Mutating a minibinder against stringent starvation protein B

The target was stringent starvation protein B.

Target sequence: MSSLNKALFDAAYKWHCDQGNRIFIALNGKCISTNPILRSFIKPTPDVEGYEYLVLNISPHSCQLQSFDEGLFFEGRFGGKLASDTFSWDKVRVVLNPDTSDQNLALPYPVITGKEEVDPVTSTDNVTPMKKANPFSVIDGGKE

Starting minibinder sequence: PSKESTIYVAEEEDGSMVLNIYFLEYGVVIEGVLNNLEDLKEFVEEVIKYAKERGYPTSFLETLLEVLNQ

A model of the two together, with the target as the first chain:
């Protein structure tokens, strides 16, 4: 689980960097950070007791970011003050370009709220084939 | 529309992971049920092959494969 999440994040981040995109990350879970500055931006997740979310700009040159096996280190400047923390991989939910709605990753967990554009596709397709991996199932435009 | 594929991940009640890879310009969704990183690597390789045969964009998936291969 953690190594899957790390691999998906690393790929999404590298791809957005290669494209020159702005990059946002959405974190969701219990107790995302204890850093006082970061906590001032953390919001409660509606309808999910004890859960909270945090959205950060992680674009290159906006912060220092390091991907470790155990979590994602972030350091940014807020109003002239440095704030840092390492987020466990189970709290990393979405990596996206806020300008185009390109999402490379949407991990399952209690709904992330506060930014409705975090969910670009929502869905449709609905045919939930999910039965097997390799060889994979192809669902062509919702046609069975 | 996006120039690349998008991966959605969901965890099933039994703990397995379901990945949906969307090629939005083509209206195609490819789904895999995965239990580990080896399953992910094999799945991504097969989706890349499928996409290349059809002219679908593969740059994000190729980046993912690079990360998986270190």
């Amino acid at each position: 689980m953690s190594s899957l999440n790390k691999a998906l994040f690393d790929a999404a981040y590298k791809w957005h960097c290669d494209q020159g995109n702005r990059i946002f990350i959405a974190l969701n879970g219990k107790c995302i950070s204890t850093n006082p500055i970061l906590r001032s931006f953390i919001k409660p997740t509606p309808d999910v007791e004890g859960y909270e979310y945090l959205v950060l700009n992680i674009s290159p040159h906006s912060c220092q970011l390091q991907s470790f096996d155990e979590g994602l280190f972030f350091e940014g400047r807020f109003g002239g003050k440095l704030a840092s923390d390492t987020f466990s991989w189970d709290k990393v939910r979405v990596v996206l370009n806020p300008d185009t709605s390109d999402q490379n990753l949407a991990l399952p967990y209690p709904v992330i709220t506060g930014k409705e554009e975090v969910d670009p596709v929502t869905s449709t397709d609905n045919v939930t084939p999910m039965k097997k991996a390799n060889p994979f199932s192809v669902i062509d435009g919702g046609k069975e | 529309p996006s120039k690349e594929s998008t991966i959605y991940v969901a965890e099933e009640e039994d703990g397995s992971m379901v990945l949906n890879i969307y090629f939005l310009e083509y209206g195609v969704v490819i789904e895999g049920v995965l239990n580990n990183l080896e399953d992910l690597k094999e799945f991504v390789e097969e989706v890349i092959k499928y996409a290349k045969e059809r002219g679908y964009p593969t740059s994000f998936l190729e980046t993912l494969l690079e990360v998986l291969n270190q």

All structures and binding effects here are model predictions, and experiments might show something different.

The first candidate carried p.Glu4Lys, and predicted affinity stayed about level with the starting design. Binder Glu4, in a loop, had rested against target Trp15. Lysine kept that contact and, with the charge reversed, formed a salt bridge to target Asp102 as the binder repositioned. Exposed charge pairs compete with water, which may explain the lack of benefit. The starting design remained the running best.

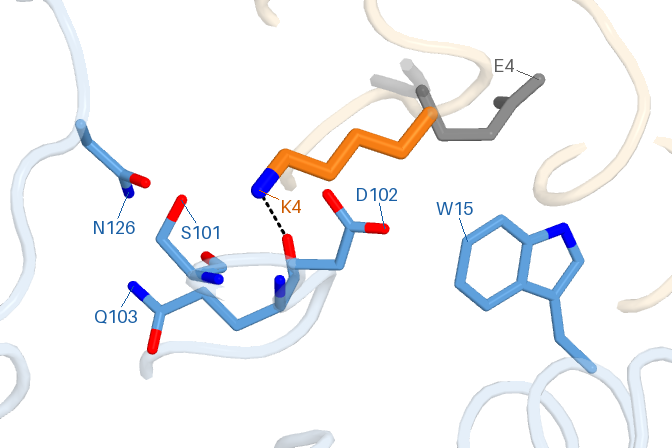
Close-up of p.Glu4Lys near target Trp15 and Asp102, with the old binder overlaid on the new pose, the old side chain gray, the new one orange and target residues blue. Throughout, dashed lines are the polar contacts of just the one model drawn; only those that persist from model to model count as bonds in the text.

With p.Leu64Gly, the binder was predicted to bind much more weakly. Leu64, on its second helix, had nestled against Leu8 and Ala11 of a target helix. Glycine only grazed Ala11, and neighboring binder Thr63 lost its own contact with that residue. Removing the side chain probably left a hydrophobic gap, and glycine's flexibility may also have loosened the helix. The mutation was dropped.

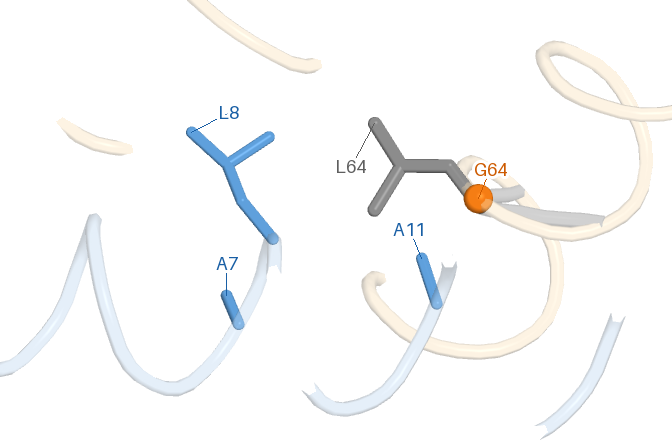
The p.Leu64Gly site with target Ala7, Leu8 and Ala11.

The mutation p.Phe60Leu made little difference to the calculation. On the same binder helix, the phenyl ring had spanned target Ala11, Ala12, Trp15 and Asn104. Leucine reached Trp15 and Asn104 but neither alanine. A smaller hydrophobic group apparently sufficed, though with no gain, Phe60 stayed.

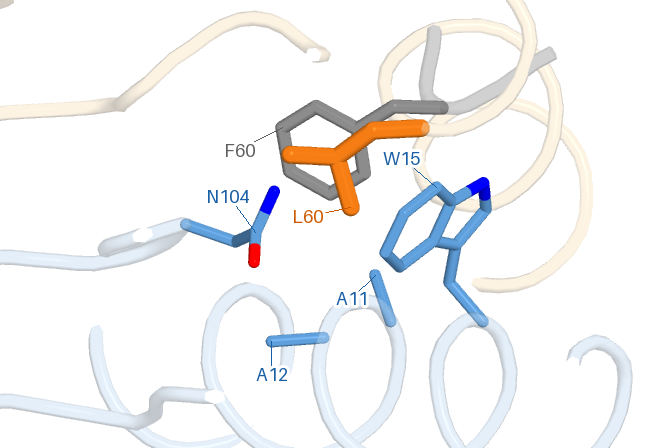
The p.Phe60Leu site with target Ala11, Ala12, Trp15 and Asn104.

Next came p.Gly27Trp, which was neither favored nor disfavored by the calculation. Gly27, in the binder's third strand, had formed a backbone hydrogen bond with Gly141 in the target's C-terminal tail. Tryptophan lost this bond and found no lasting partner, suggesting that the bond had contributed little. The running best was unchanged.

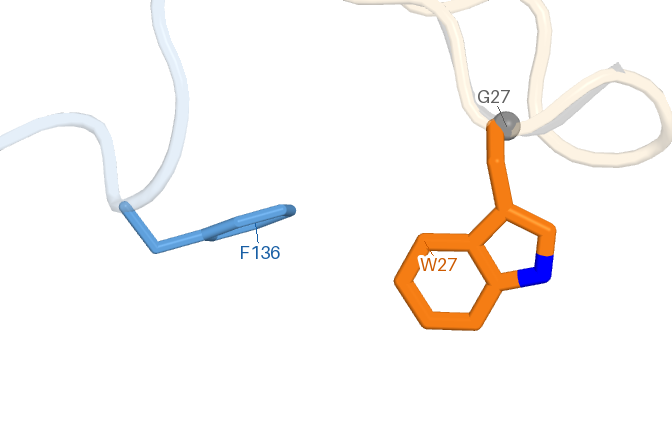
Overlay of the old binder on the new pose for p.Gly27Trp, with target Phe136.

Predicted affinity held steady with p.Leu40Glu. Leu40, on the binder's first helix, had touched target Leu4, and glutamate did too. As the binder resettled, its Val9 gained contact with Leu4 while its Leu37 lost it. A charge usually suits a hydrophobic neighbor poorly, but glutamate's methylene groups may have supplied the contact while its carboxylate faced water. Leu40 was retained.

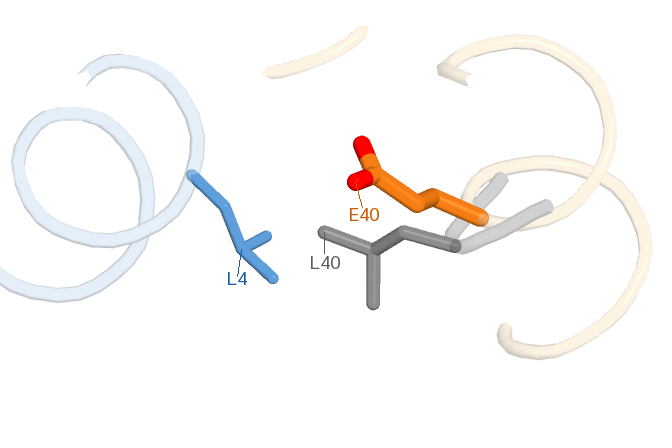
The p.Leu40Glu site beside target Leu4.

The candidate with p.Gly27Thr was predicted to bind about as tightly as the running best. Like tryptophan, this small polar residue gave up the third strand's backbone bond to target Gly141 without a replacement. That such different side chains behaved alike strengthened the inference that the bond was dispensable. Threonine was not adopted.

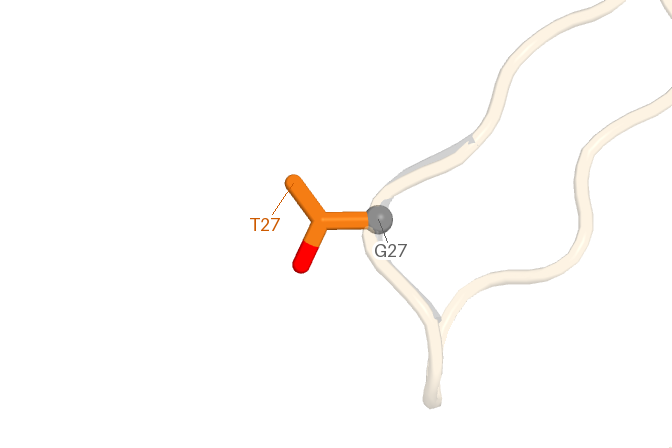
Overlay of the old binder on the new pose for p.Gly27Thr, with no target residue near enough to draw.

For p.Leu37Ala, the calculation showed no clear change. Leu37, on the binder's first helix, had leaned on target Ser3 and Leu4, and the short alanine held neither. Elsewhere, binder Val9 met target Leu4 and binder Leu64 met target Ala7. Those additions may have compensated, or the original contacts may have mattered little. The mutation was set aside.

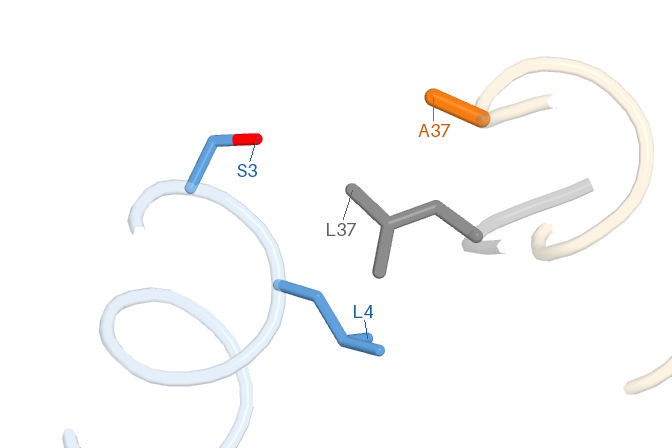
The p.Leu37Ala site with target Ser3 and Leu4.

Introducing p.Glu31Leu left predicted affinity much where it had been. This third-strand position kept its backbone hydrogen bond to target Ser137, while the leucine side chain added contact with target Ile139 and binder Ile30 reached target Val138. Although these hydrophobic pairings were chemically sensible, extra contact with the tail brought no evident reward, and Glu31 stayed.

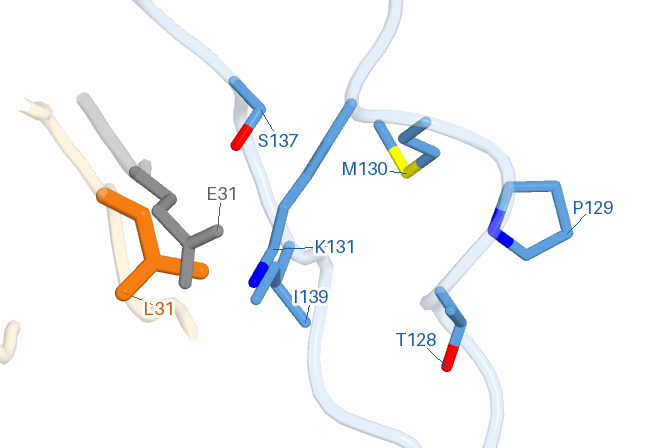
The p.Glu31Leu site with target residues including Ser137 and Ile139.

The mutation p.Ser59Leu was strongly disfavored by the calculation. Ser59, on the binder's second helix, had hydrogen-bonded to target Trp15, whose ring NH can donate a bond to a hydroxyl. Leucine still lay against Trp15 but had no polar group to offer, and the binder moved. The missing bond, the added bulk or both could account for the loss. Serine was kept.

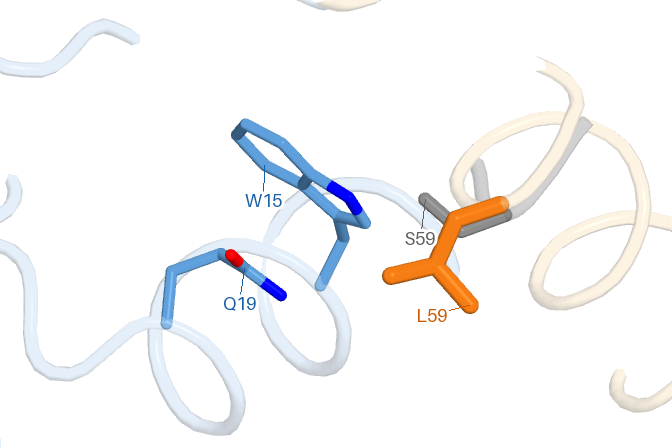
The p.Ser59Leu site with target Trp15 and Gln19.

Predicted affinity fell with p.Val67Ala. Near the end of the binder's second helix, Val67 had fitted against target Asp10 and Ala11, whereas alanine merely brushed Ala11. Valine's branched side chain seemingly filled space that a lone methyl group could not. The candidate was discarded.

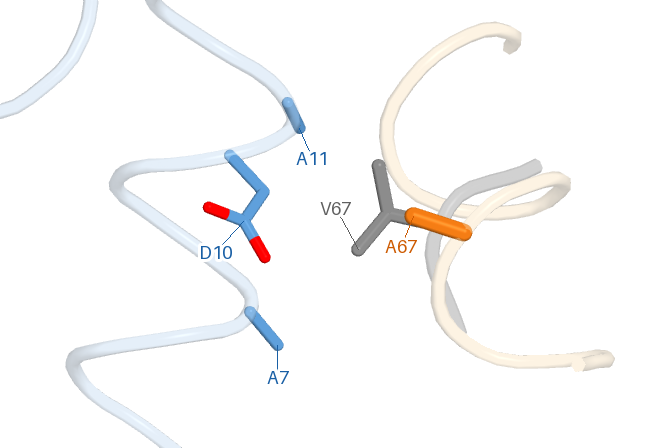
The p.Val67Ala site with target Ala7, Asp10 and Ala11.

At the same position, p.Val67Trp gave a binder predicted to bind more weakly than the running best. The large ring touched target Asp10 and Lys14 but missed Ala11, while the overall pose held. Both the smaller and the larger replacement had thus lost close contact with Ala11, suggesting that fit against it mattered more than sheer bulk. Val67 remained.

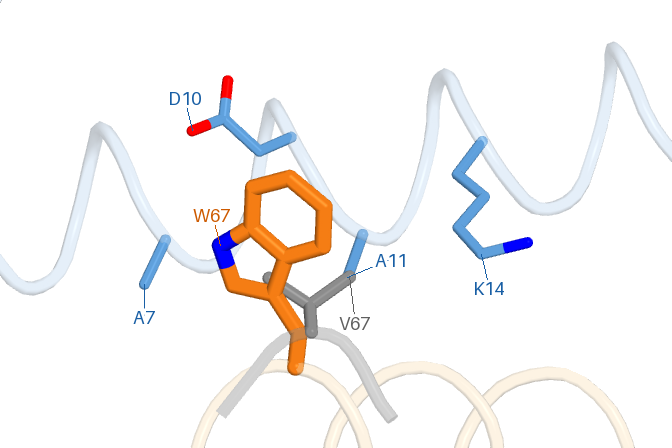
The p.Val67Trp site with target Ala7, Asp10, Ala11 and Lys14.

The candidate bearing p.Leu34Phe came out roughly even in the calculation. Leu34, in the binder's third strand, had made no persistent contact with the target, and the longer phenylalanine reached target Leu4. Binder Met17, Leu37 and Leu40 had already surrounded that residue in the running best, so another hydrophobic neighbor perhaps added little. The mutation was not kept.

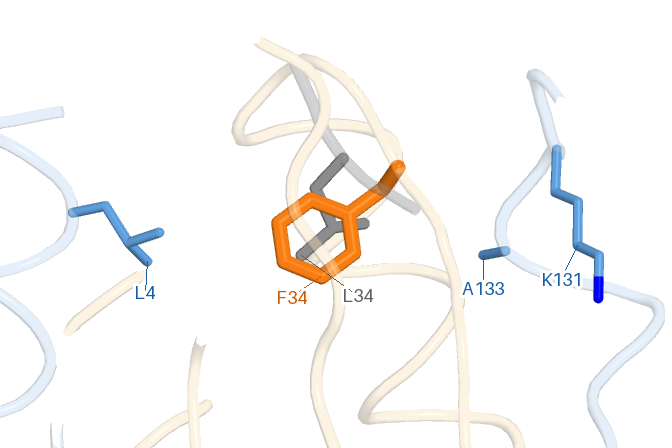
The p.Leu34Phe site with target Leu4, Lys131 and Ala133.

With p.Leu37Lys, predicted affinity again scarcely moved. Lysine on the binder's first helix let go of target Ser3 and Leu4, as alanine had, but this time no new contacts appeared elsewhere. The simplest reading of both variants was that position 37 contributed little to the modelled binding. The starting design was still the running best.

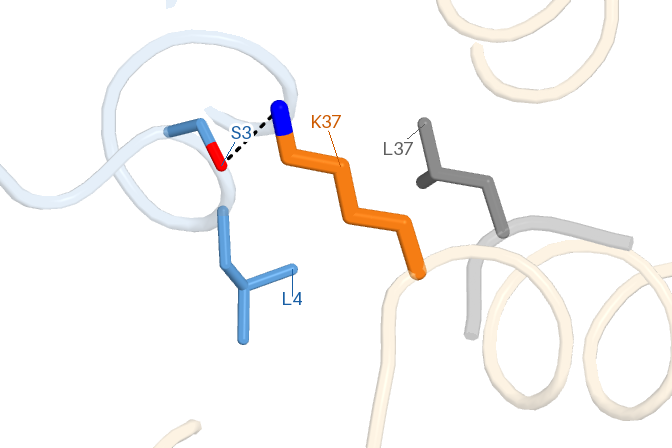
The p.Leu37Lys site with target Ser3 and Leu4.

The mutation p.Tyr8Phe produced a candidate predicted to bind more tightly. Tyr8, in the binder's first strand, had sat against Ala106 on a target strand. Without the hydroxyl, and in an adjusted pose, the ring kept that contact and also reached target Pro108. A wholly nonpolar ring plausibly suited these nonpolar neighbors better, having no hydroxyl to strip of water. This candidate became the running best.

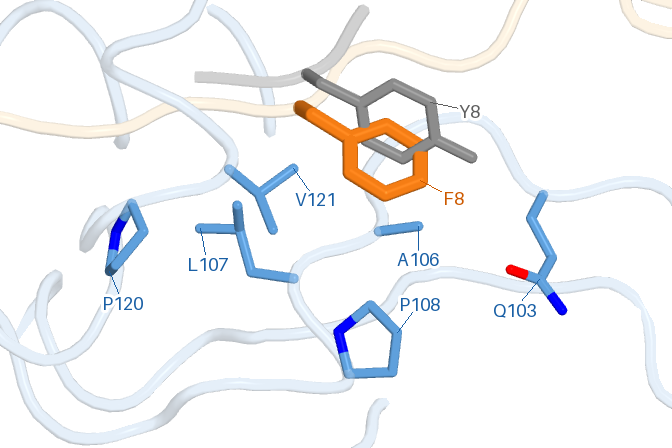
The p.Tyr8Phe site with target residues including Ala106, Leu107 and Pro108.

Added to that design, p.Met17Phe had no appreciable effect on predicted affinity. In the binder's second strand, phenylalanine touched target Met1 and Leu4 just as methionine had. The pose changed, however: binder Thr6 gained contact with target Gln103, while binder Gly27, Val29 and Glu31 lost their backbone bonds to target Gly141, Ile139 and Ser137. Shedding this pairing at no net cost again suggested that the tail mattered little. Met17 was retained.

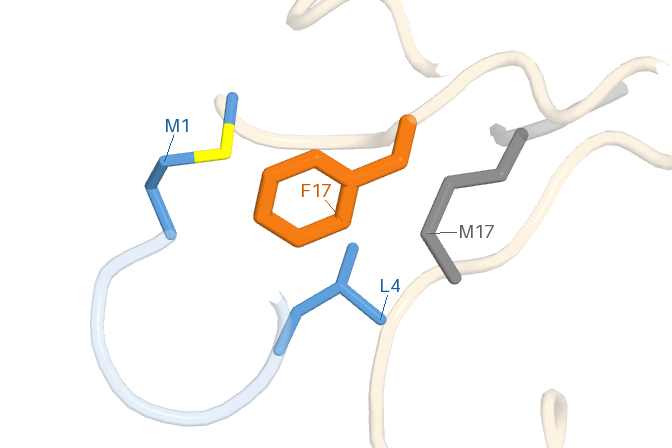
The p.Met17Phe site with target Met1 and Leu4.

Predicted affinity rose when p.Ile7Gln was made in the running best. Ile7, in the binder's first strand, had contacted target Leu8 and formed backbone hydrogen bonds with target Asn104 and Ala106. Glutamine gave up all of these and only skimmed target Gln103. Instead, binder Phe8 took over the contact with Leu8, and binder Phe8 and Ala10 both formed backbone bonds with Ala106.

The strand appeared to have slipped into a new register, changing which residues paired across the interface. A polar residue at position 7 may have discouraged the old arrangement and let the phenyl ring occupy the hydrophobic site. The benefit thus probably came from the rearrangement more than from glutamine's own contact. The design carrying p.Tyr8Phe and p.Ile7Gln became the running best.

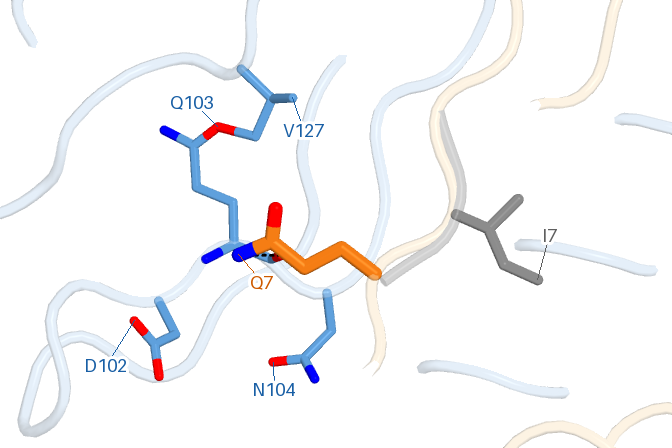
Overlay of the old binder on the new pose for p.Ile7Gln, with target Asp102, Gln103, Asn104 and Val127.

In this new background, p.Phe60Leu was predicted to bind about as tightly as the running best. As before, leucine on the binder's second helix kept target Trp15 and Asn104 and relinquished Ala11 and Ala12. The repeated result suggested that tolerance here did not depend on the first strand's arrangement. Phe60 stayed.

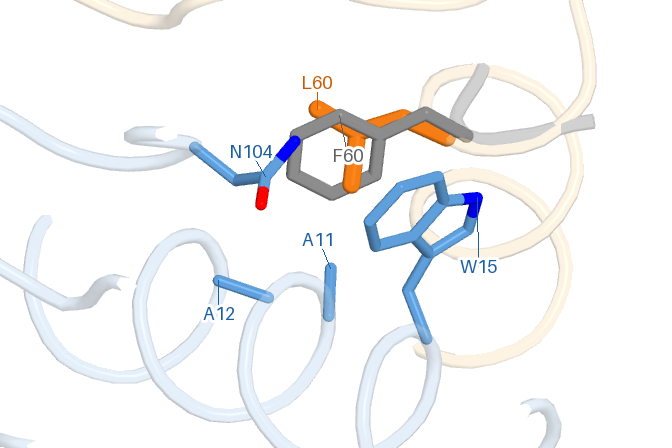
The p.Phe60Leu site in the updated binder, with target Ala11, Ala12, Trp15 and Asn104.

The candidate with p.Ala10Val was disfavored by the calculation. In the binder's first strand, valine preserved alanine's backbone bond to target Ala106 and added contact with target Leu107, while binder Ser5 reached target Asp102. These gains did not explain the decline, although the altered pose left open the possibility that the branched side chain crowded the strand pairing. Ala10 was kept.

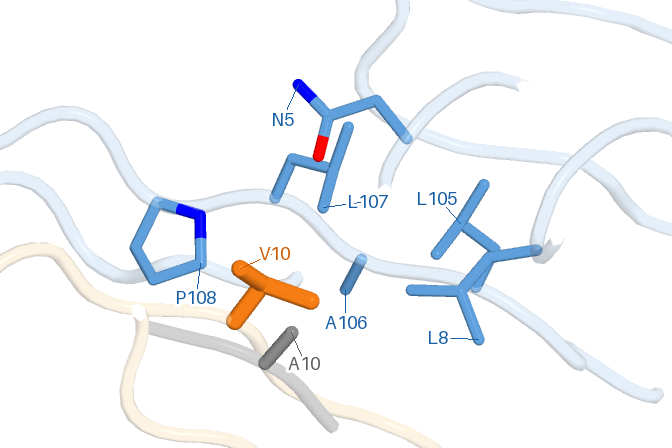
The p.Ala10Val site with target residues including Leu105, Ala106 and Leu107.

The best design overall carried p.Ile7Gln and p.Tyr8Phe. It was predicted to bind much more tightly than the starting design, and its interface was modelled with confidence.

Final minibinder sequence: PSKESTQFVAEEEDGSMVLNIYFLEYGVVIEGVLNNLEDLKEFVEEVIKYAKERGYPTSFLETLLEVLNQ

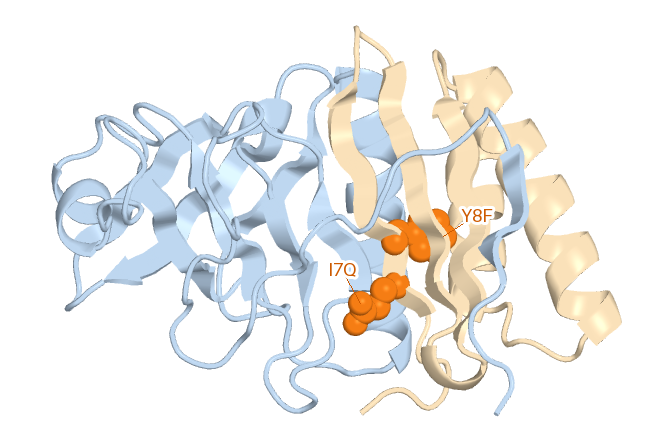
The whole final complex, with the target pale blue, the binder pale orange and the side chains changed by p.Ile7Gln and p.Tyr8Phe as orange spheres.

Taken together, the predictions favored a binder that gripped the target's N-terminal helix and paired with its strand at Ala106. On the binder's second helix, they favored a small hydrogen-bonding serine at position 59 for target Trp15, a hydrophobic leucine at 64 for target Leu8 and Ala11, and a medium-sized valine at 67 for target Asp10 and Ala11. Position 60 accepted either phenylalanine or leucine beside target Trp15 and Asn104. Binder Thr63 also met the target helix, but was never varied.

On the binder's first strand, the calculation favored polar glutamine at position 7, nonpolar phenylalanine at 8 and small alanine at 10. In the final model, Phe8 lay against target Leu8 and Leu105, and the backbones of Phe8 and Ala10 bonded to target Ala106. Binder Met17 and Leu19 added hydrophobic cover over target Leu8.

The predictions argued against leucine at binder position 59, glycine at 64, either alanine or tryptophan at 67, and valine at 10. They gave little reason to pursue a salt bridge to target Asp102, more bulk around target Leu4, or contact with the target's C-terminal tail, which was absent from the final interface.